Client: Which surface does the binder cover on this target, a group II intron maturase-specific domain-containing protein from Streptomyces?

Consultant: It lies across a set of strands near the start of the chain and the adjoining helices. Every structure and binding effect here is evaluated by computer, not measured.

Client: Here is the target: MVHLDEGFDFLGFNIRKYSGKTLIKPSKEAVKRITETVREMTRSLCQAPTTEVIRHLNPAIKGWSTYYRGAVSSEIFASLDHYMWKRMWRWAVRRHPRKSKQWILDKYWGKYLYPARKDSWVFGDKETGKYLCKFAWTRITRHIPVKGTVVQG

And the starting three-helix minibinder: MLSDEEFKEVVLELSKEKAEVAIQIYDELVENEKDPKTLLLYSQLFMYIVKALKYIAKYLDNPSEELYEKAREYNKMVNEQVEKILEHLKEKAQ

Here is the predicted structure of the unmutated complex.
Amino acid sequence: MVHLDEGFDFLGFNIRKYSGKTLIKPSKEAVKRITETVREMTRSLCQAPTTEVIRHLNPAIKGWSTYYRGAVSSEIFASLDHYMWKRMWRWAVRRHPRKSKQWILDKYWGKYLYPARKDSWVFGDKETGKYLCKFAWTRITRHIPVKGTVVQG
Amino acid sequence: MLSDEEFKEVVLELSKEKAEVAIQIYDELVENEKDPKTLLLYSQLFMYIVKALKYIAKYLDNPSEELYEKAREYNKMVNEQVEKILEHLKEKAQ
């Protein structure tokens, strides 16, 4: 039998009771799967053009963020976006071992959605204008309390 | 612990939200996705989600070991299908 005070995983979510309220968050496996997938894809794409990296990663980012938008806080999306930044930094550094940090930042990060978004730290390809999506760009839906908030029902 | 009524309501509300989100994800992917294997894998994922929801709802209404095991089985198949989808996406990146 499933016990809510211990929490249980169902359909990629963890469901538990806390202070008389039901909390829903992505399961630990769901977070692990997306981070491992991104890590492995960036390793496989280490020699690929920037546009191919973007083309393969964006579906994973959009799929995960859309599926979990009802069970995440902004902190979870920010944490995943920070992880993405670290993965892309490692990818870029490995391709340019003799270039300065600033040269690498100037080559791969910039404003790709201006003026619609005022984000200056978007990974992208300046020649084509294609860019990597961020998890935090998906609007969070608040139907049920999520991890990282102690919320009223 | 939640009462049975509160627990049932939470599971049903989560299920409705997941169905809407799954349909939205599927519509976006189908509109732009050309790879038949990706489309098949997501179609199968959706089917397993619906079956997991079917059996958990039946279990909550009339608990039995058989219904619990069926809900658990389809939940496991959902997890496995997510792994298949992620593995396929990684293979396409090679």
């Amino acid at each position: 039998m499933v016990h809510l005070d211990e929490g249980f995983d169902f359909l990629g979510f963890n469901i538990r009771k806390y202070s008389g309220k039901t909390l829903i968050k992505p399961s630990k496996e769901a977070v692990k799967r997306i981070t491992e997938t991104v890590r492995e894809m960036t390793r496989s794409l280490c020699q690929a053009p920037t546009t191919e990296v973007i083309r393969h990663l964006n579906p994973a980012i959009k799929g995960w963020s859309t599926y979990y938008r009802g069970a995440v806080s902004s902190e979870i999306f920010a944490s995943l976006d920070h992880y993405m930044w670290k993965r892309m930094w490692r990818w870029a550094v490995r391709r340019h071992p003799r270039k300065s940090k600033q040269w690498i930042l100037d080559k791969y990060w910039g404003k790709y959605l201006y003026p619609a978004r005022k984000d200056s730290w978007v990974f992208g390809d300046k020649e084509t204008g294609k860019y990597l999506c961020k998890f935090a760009w998906t609007r969070i839906t608040r139907h049920i309390p999520v991890k990282g908030t102690v919320v009223q029902g | 612990m939640l009462s049975d009524e509160e627990f049932k309501e939470v599971v049903l509300e989560l299920s409705k939200e997941k169905a809407e989100v799954a349909i939205q994800i599927y519509d976006e992917l189908v509109e732009n996705e050309k790879d038949p294997k990706t489309l098949l894998l997501y179609s199968q994922l959706f089917m397993y989600i619906v079956k997991a929801l079917k059996y958990i709802a039946k279990y909550l209404d009339n608990p039995s070991e058989e219904l619990y095991e069926k809900a658990r089985e389809y939940n496991k198949m959902v997890n496995e299908q997510v792994e298949k989808i992620l593995e396929h996406l990684k293979e396409k990146a090679q």

What about mutating the binder's Leu2 to Trp, Leu14 to Val and Leu89 to Val?

Consultant: That variant is predicted to destabilize the complex, and no reliable binding mode emerges. Originally, Leu2 rests on target Leu4, Leu14 on target Ile24, and Leu89 grazes the target's helices. Added bulk or lost reach could be responsible.

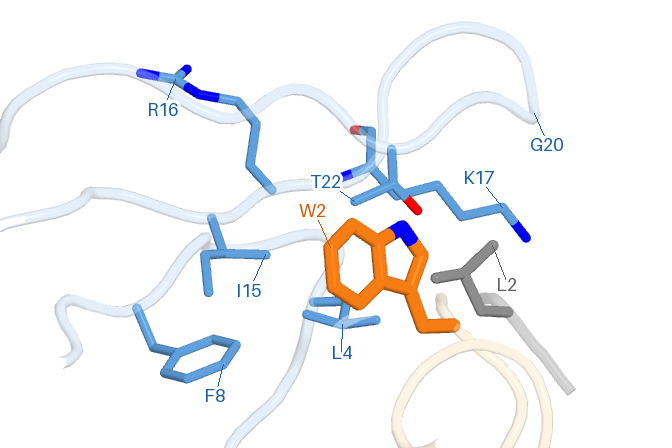
Leu2 to Trp overlaid on the earlier pose near target Leu4 and Phe8, with the old side chain gray, the new orange and target residues blue. These views use one predicted model apiece and draw its polar contacts as dashes; the text follows the consensus of the predictions, so the two can differ.

Client: Ile56 to Asn, Leu89 to His and Ala93 to Tyr?

Consultant: It scores far below the start, with its placement uncertain. Asn puts a polar group where Ile56 meets target Phe10, while Tyr may crowd Ala93's spot against target Met41, Leu45 and His56.

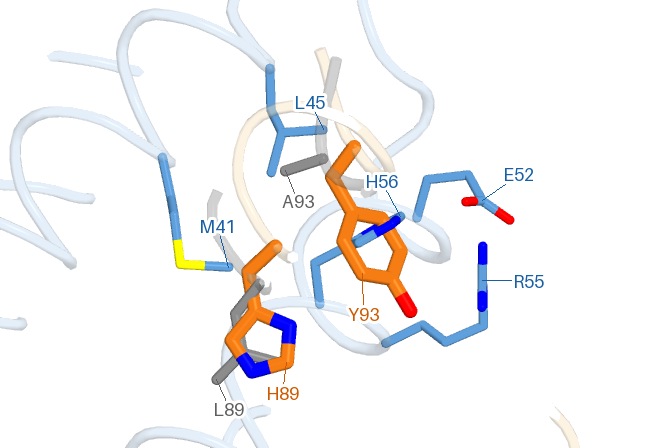
Ala93 to Tyr and Leu89 to His overlaid on the earlier pose near target Met41, Leu45 and His56.

Client: Lys90 to Arg alone?

Consultant: The prediction is essentially unchanged, so Lys stays. In the third helix, Arg keeps the salt bridge to target Glu40, gains a hydrogen bond to target Thr37 and loses target Met41. Either positive side chain seems suitable.

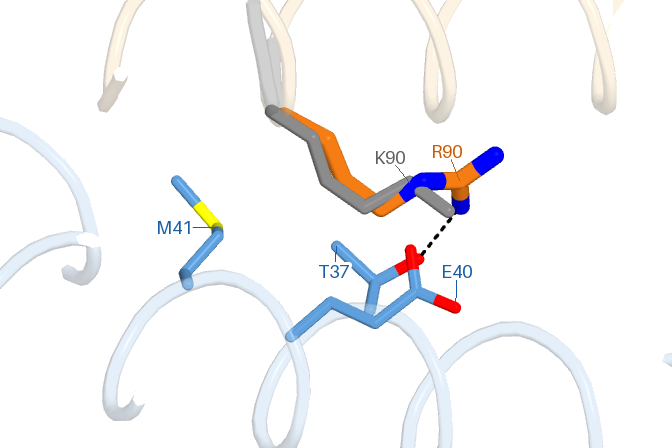
Lys90 to Arg beside target Thr37, Glu40 and Met41.

Client: Met1 to Glu, Phe7 to Arg and Leu86 to Arg?

Consultant: These are predicted to destabilize the complex greatly, leaving no dependable pose. Phe7 starts against target Leu4 and Phe8, and Leu86 against target Arg33 and Thr37. Both hydrophobic side chains become charged, and Arg86 might repel target Arg33.

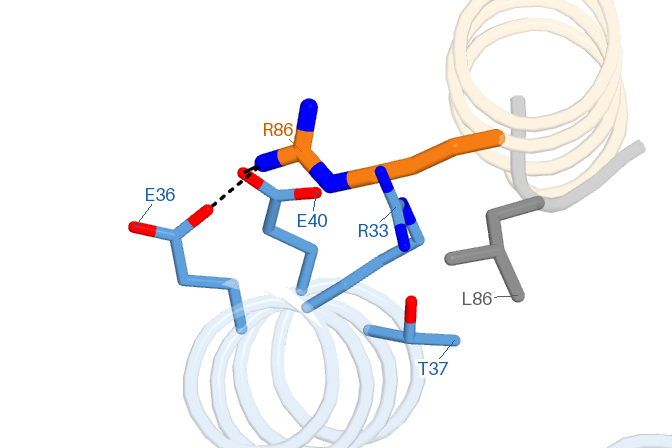
Leu86 to Arg near target Arg33 and Thr37.

Client: Phe7 to Leu, Glu13 to Ile and Ala93 to Val?

Consultant: This scores far above the start and becomes the current lead. In the first helix, Ile13 reaches target Ile24, a plausible hydrophobic match, whereas Glu only brushed target Ile144. Leu7 has no consistent partner, and Val93 adds target Ser44. The binder also shifts, pairing its Glu20 with target Arg69, so the credit is hard to assign.

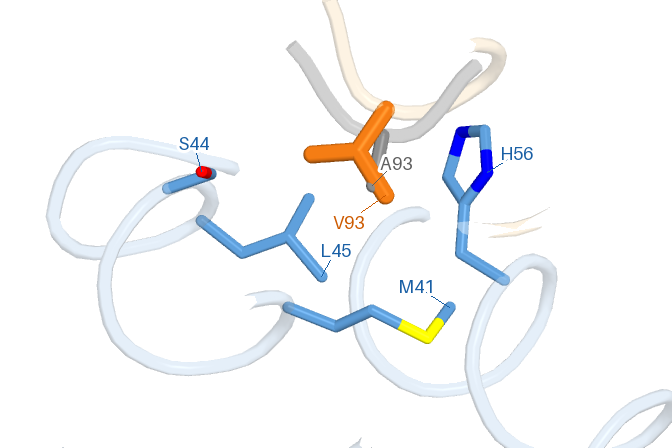
Ala93 to Val among target Met41, Ser44, Leu45 and His56.

Client: And reverting Val93 to Ala?

Consultant: It scores level with the current lead, which keeps Val. Ala gives up target Ser44 but retains the other neighbors, suggesting that the earlier gain comes from positions 7 and 13, singly or together.

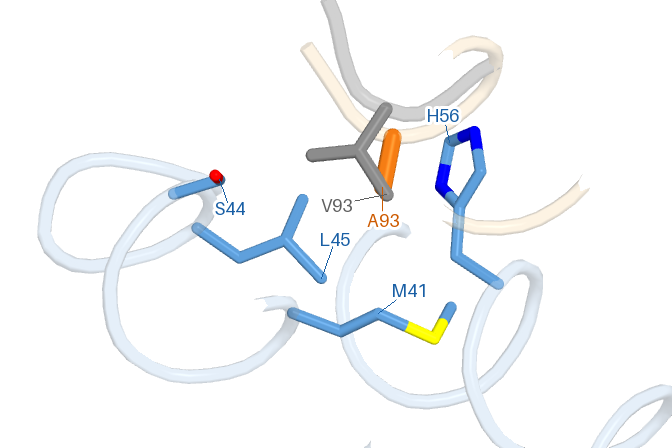
Val93 to Ala beside target Met41, Ser44, Leu45 and His56.

Client: Glu9 to Phe, Glu17 to His and Gln24 to Asn?

Consultant: Strong destabilization is predicted. Phe9 finds no lasting partner, and His17 trades target Thr141 for Phe13. Asn24 loses Gln's hydrogen bonds to target Thr66 and Arg69, perhaps because it is shorter.

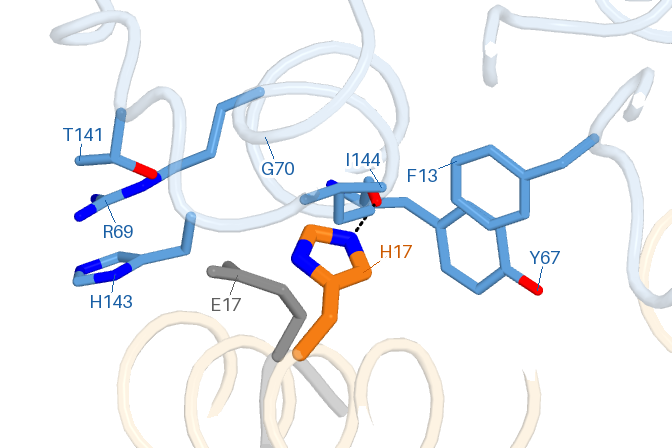
Glu17 to His near target Phe13, Gly70 and Thr141.

Client: Lys16 to Leu?

Consultant: That scores below the current lead. Lys has no regular target contact, and Leu only skims target His143. Binder Gln24 loses its hydrogen bond to target Thr66, but the contacts offer no clear cause.

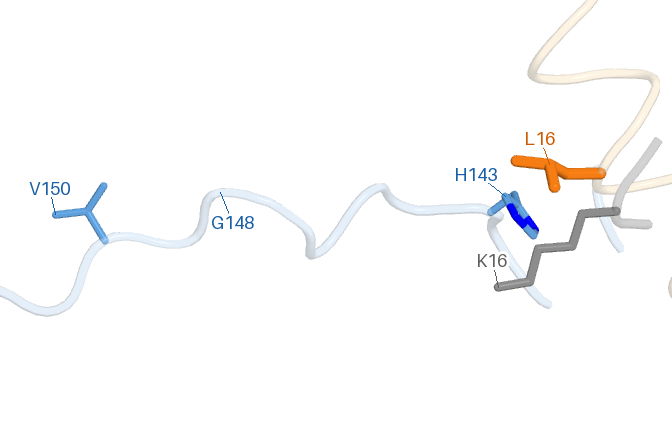
Lys16 to Leu near target His143.

Client: Ile13 to Glu, Ala57 to Leu and Glu83 to Asp?

Consultant: The variant falls far below the current lead in the predictions, and the pose moves. Glu13 gives up target Ile24, while Leu57 stays off the interface. Asp83 keeps the salt bridge to target Arg33 but no longer lies against it.

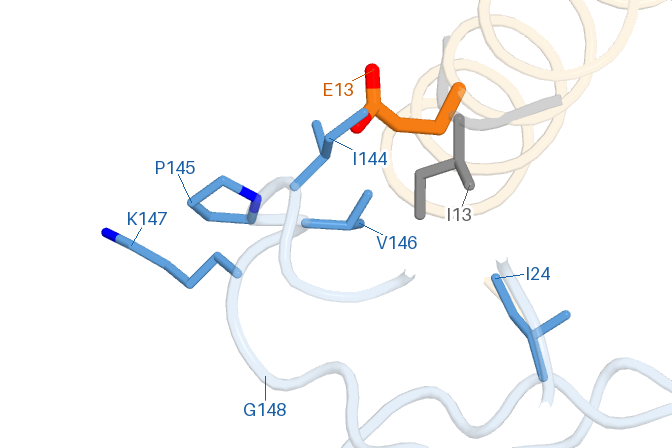
Ile13 to Glu near target Ile24, Ile144 and Pro145.

Client: Lys16 to Glu, Asn79 to Arg and Val93 to Ala?

Consultant: Together they are predicted to destabilize the complex markedly. Arg79 forms a salt bridge with target Glu29 but sits near the like-charged target Arg33, and Glu16 hardly reaches the target. Since Ala93 alone is neutral, those charge changes are the likelier causes.

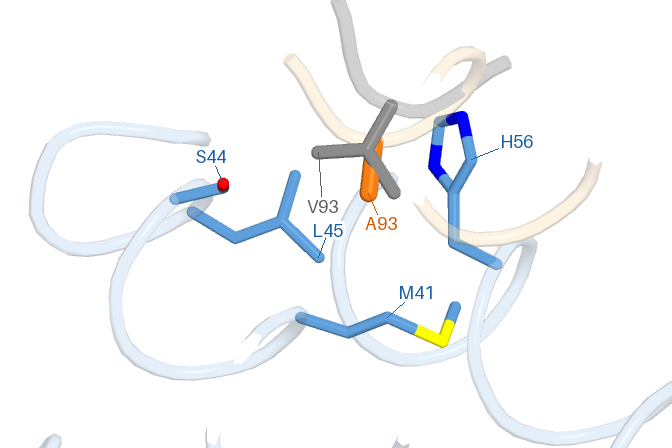
Val93 to Ala next to target Met41, Leu45 and His56.

Client: Ile13 to Gln, Tyr42 to Ile and Lys90 to Asp?

Consultant: This scores far below the current lead, without a trustworthy pose. Ile13's hydrophobic contact is at stake, and Tyr42 is only marginally involved. Asp90 would put negative charge near target Glu40, probably replacing attraction with repulsion.

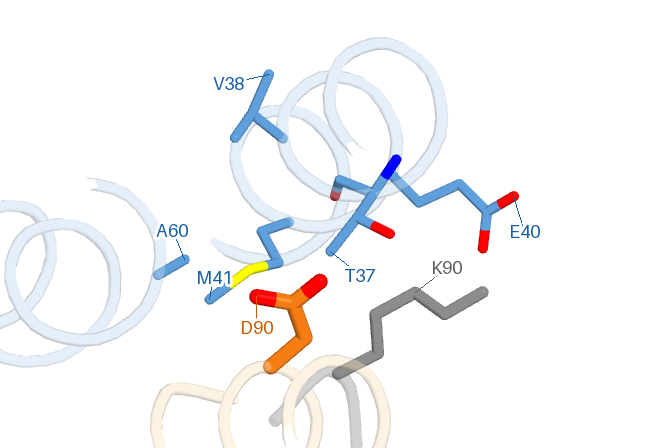
Lys90 to Asp overlaid on the earlier pose near target Thr37, Glu40 and Met41.

Client: Glu9 to Lys, Ala52 to Val and Lys90 to Arg?

Consultant: The model predicts severe destabilization and cannot place the binder with confidence. Arg90 is tolerated in the starting design, so suspicion falls on the charge reversal near target Thr22 or on Val52's bulk beside target Phe10 and Leu11.

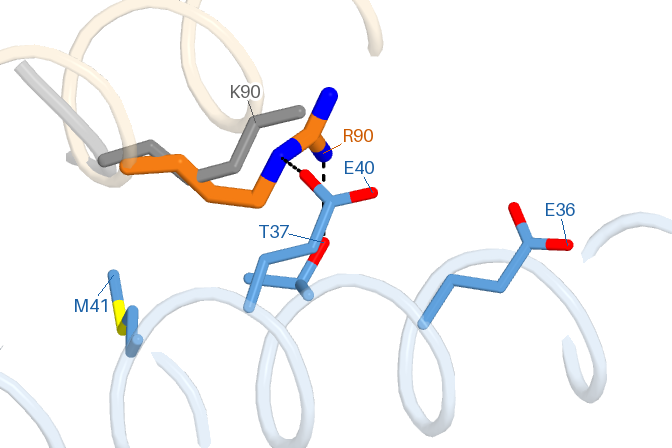
Lys90 to Arg near target Thr37 and Glu40.

Client: Glu9 to Asp, Val21 to Met and Leu53 to Val?

Consultant: It scores far below the current lead. Asp9 makes no stable contact, Met21 keeps target Thr66 but swaps Arg69 for Tyr67, and the shorter Val53 pulls back from target Leu11, possibly loosening the hydrophobic fit.

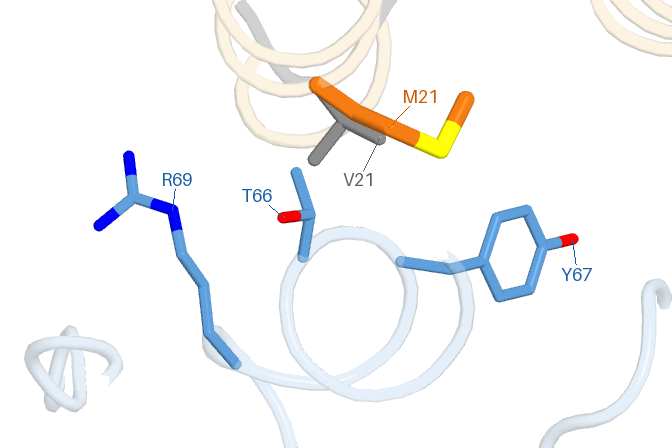
Val21 to Met beside target Thr66, Tyr67 and Arg69.

Client: Ile13 to Ala, Val21 to Glu and Leu89 to Ile?

Consultant: These are predicted to destabilize the complex substantially. Ala13 falls short of target Ile24, and Ile89 moves from target Ala60 to Met41. Glu21 pairs with target Arg69, but binder Glu20 loses that salt bridge, and binder positions 21 and 24 leave target Thr66. The new pairing seems merely to replace an old one.

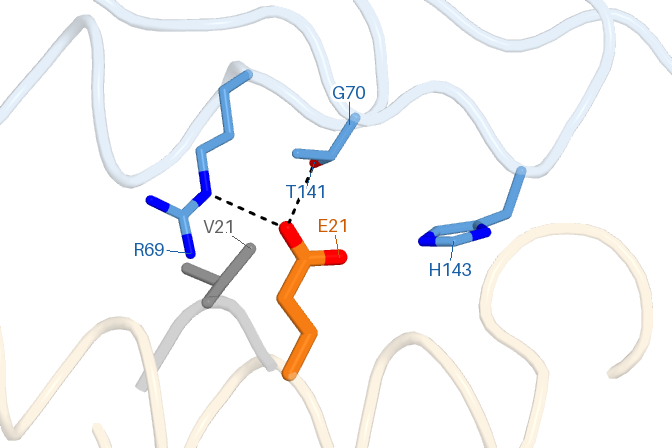
Val21 to Glu near target Arg69 and Gly70, with the old binder overlaid on the new pose.

Client: Val21 to Leu by itself?

Consultant: Leu scores below Val. Like Met, it exchanges target Arg69 for Tyr67, and binder Ile25 loses target Thr66. The site appears to favor a compact side chain.

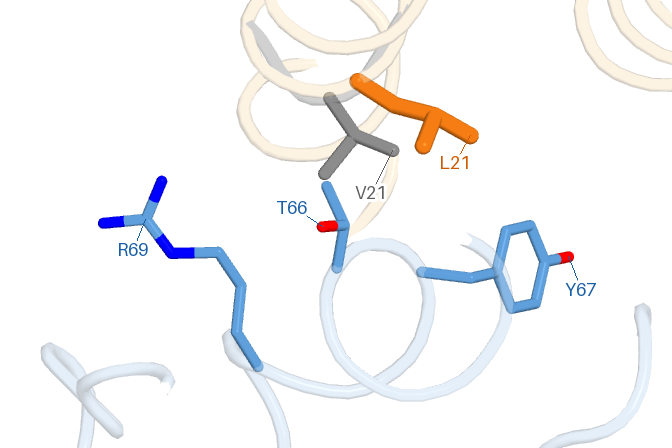
Val21 to Leu beside target Thr66, Tyr67 and Arg69.

Client: Glu9 to Ala, Glu17 to Gln and Val93 to Ala?

Consultant: Little changes in predicted stability, and the current lead stands. Ala9 meets target Val146, Gln17 trades target Thr141 for His143, and binder Leu2 settles on target Lys17 and Thr22. These gains may offset binder Ile13 losing target Ile24.

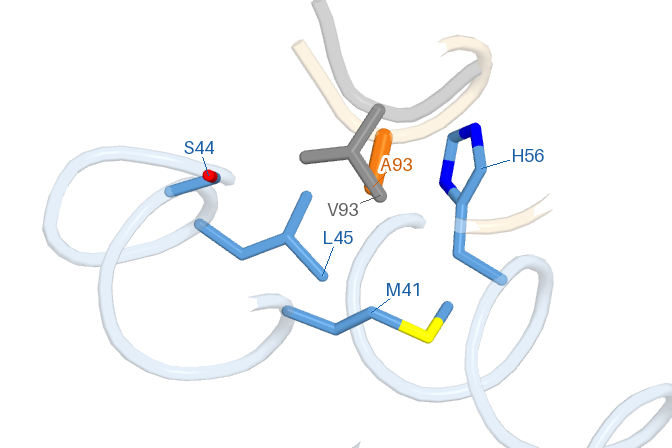
Val93 to Ala by target Met41, Ser44 and Leu45.

Client: Val82 to Met?

Consultant: It is predicted to stabilize the complex and becomes the current lead. From the third helix, Val just grazes target Arg33, whereas Met reaches target Gly12, Tyr67 and Tyr68. Binder Leu86 also gains target Ile34. The long, flexible side chain probably fills space beside the aromatic rings.

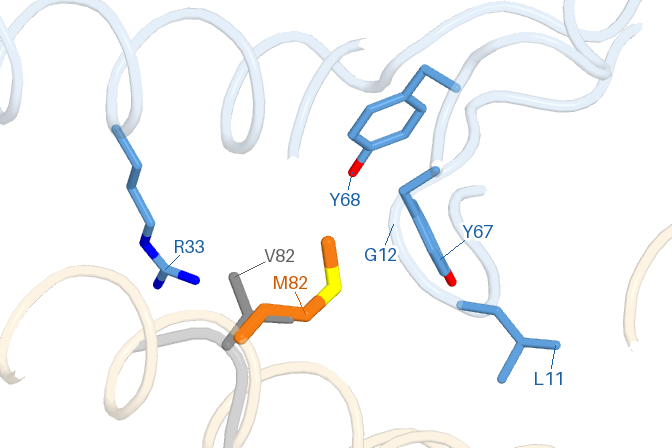
Val82 to Met among target Gly12, Arg33, Tyr67 and Tyr68.

Client: Ile13 to Lys, Ile56 to Ala and Val93 to Ala?

Consultant: This scores above the current lead and replaces it. Lys13 still lies against target Ile24, presumably through its hydrocarbon stem, and Ala56 still meets target Phe10. Binder Leu7 gains target Phe8, while binder Met82 keeps Tyr67 but loses its other target partners. No single mutation can be credited.

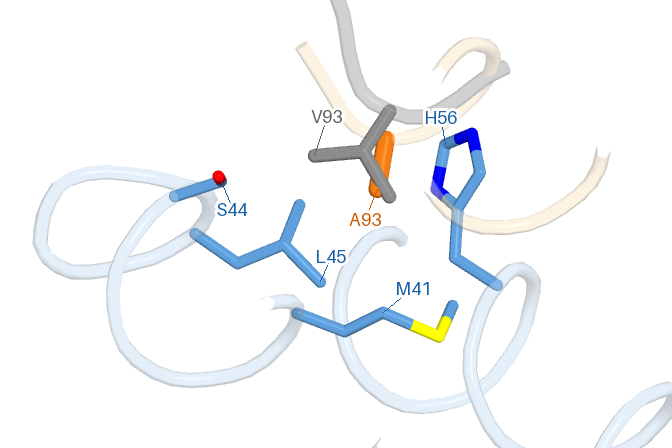
Val93 to Ala alongside target Met41, Leu45 and His56.

Client: Which design is best overall?

Consultant: That one, which scores far above the start with a confidently predicted interface. It carries Phe7 to Leu, Glu13 to Lys, Ile56 to Ala and Val82 to Met: MLSDEELKEVVLKLSKEKAEVAIQIYDELVENEKDPKTLLLYSQLFMYIVKALKYAAKYLDNPSEELYEKAREYNKMVNEQMEKILEHLKEKAQ

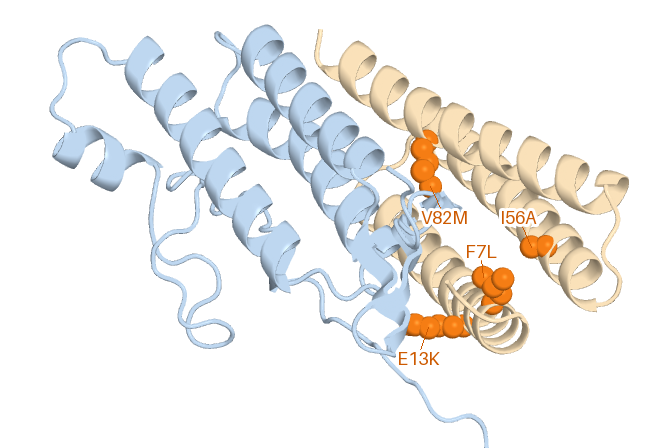
The final complex, with the target pale blue, the binder pale orange and side chains that differ from the start as orange spheres.

Client: So what does this target want?

Consultant: The predictions favor hydrophobic cover over the target's strands and the adjoining loop: binder Leu7 on Phe8, Leu14 on Phe13, Ala52 and Ala56 on Phe10, Leu53 on Leu11, and Ile or Lys at 13 on Ile24. Around target Tyr67, they favor a compact Val21 and a long Met82 on the binder.

Polar partners surround these contacts: binder Glu20 and Gln24 for target Arg69, binder Glu83 for target Arg33, and Lys or Arg at 90 for target Glu40. Ala or Val suffices at binder position 93.

Avoid Leu at binder positions 16 and 21. Evidence from combined mutations, which is less certain, also argues against a large ring at 93, an acid at 90, and Arg at 79 or 86.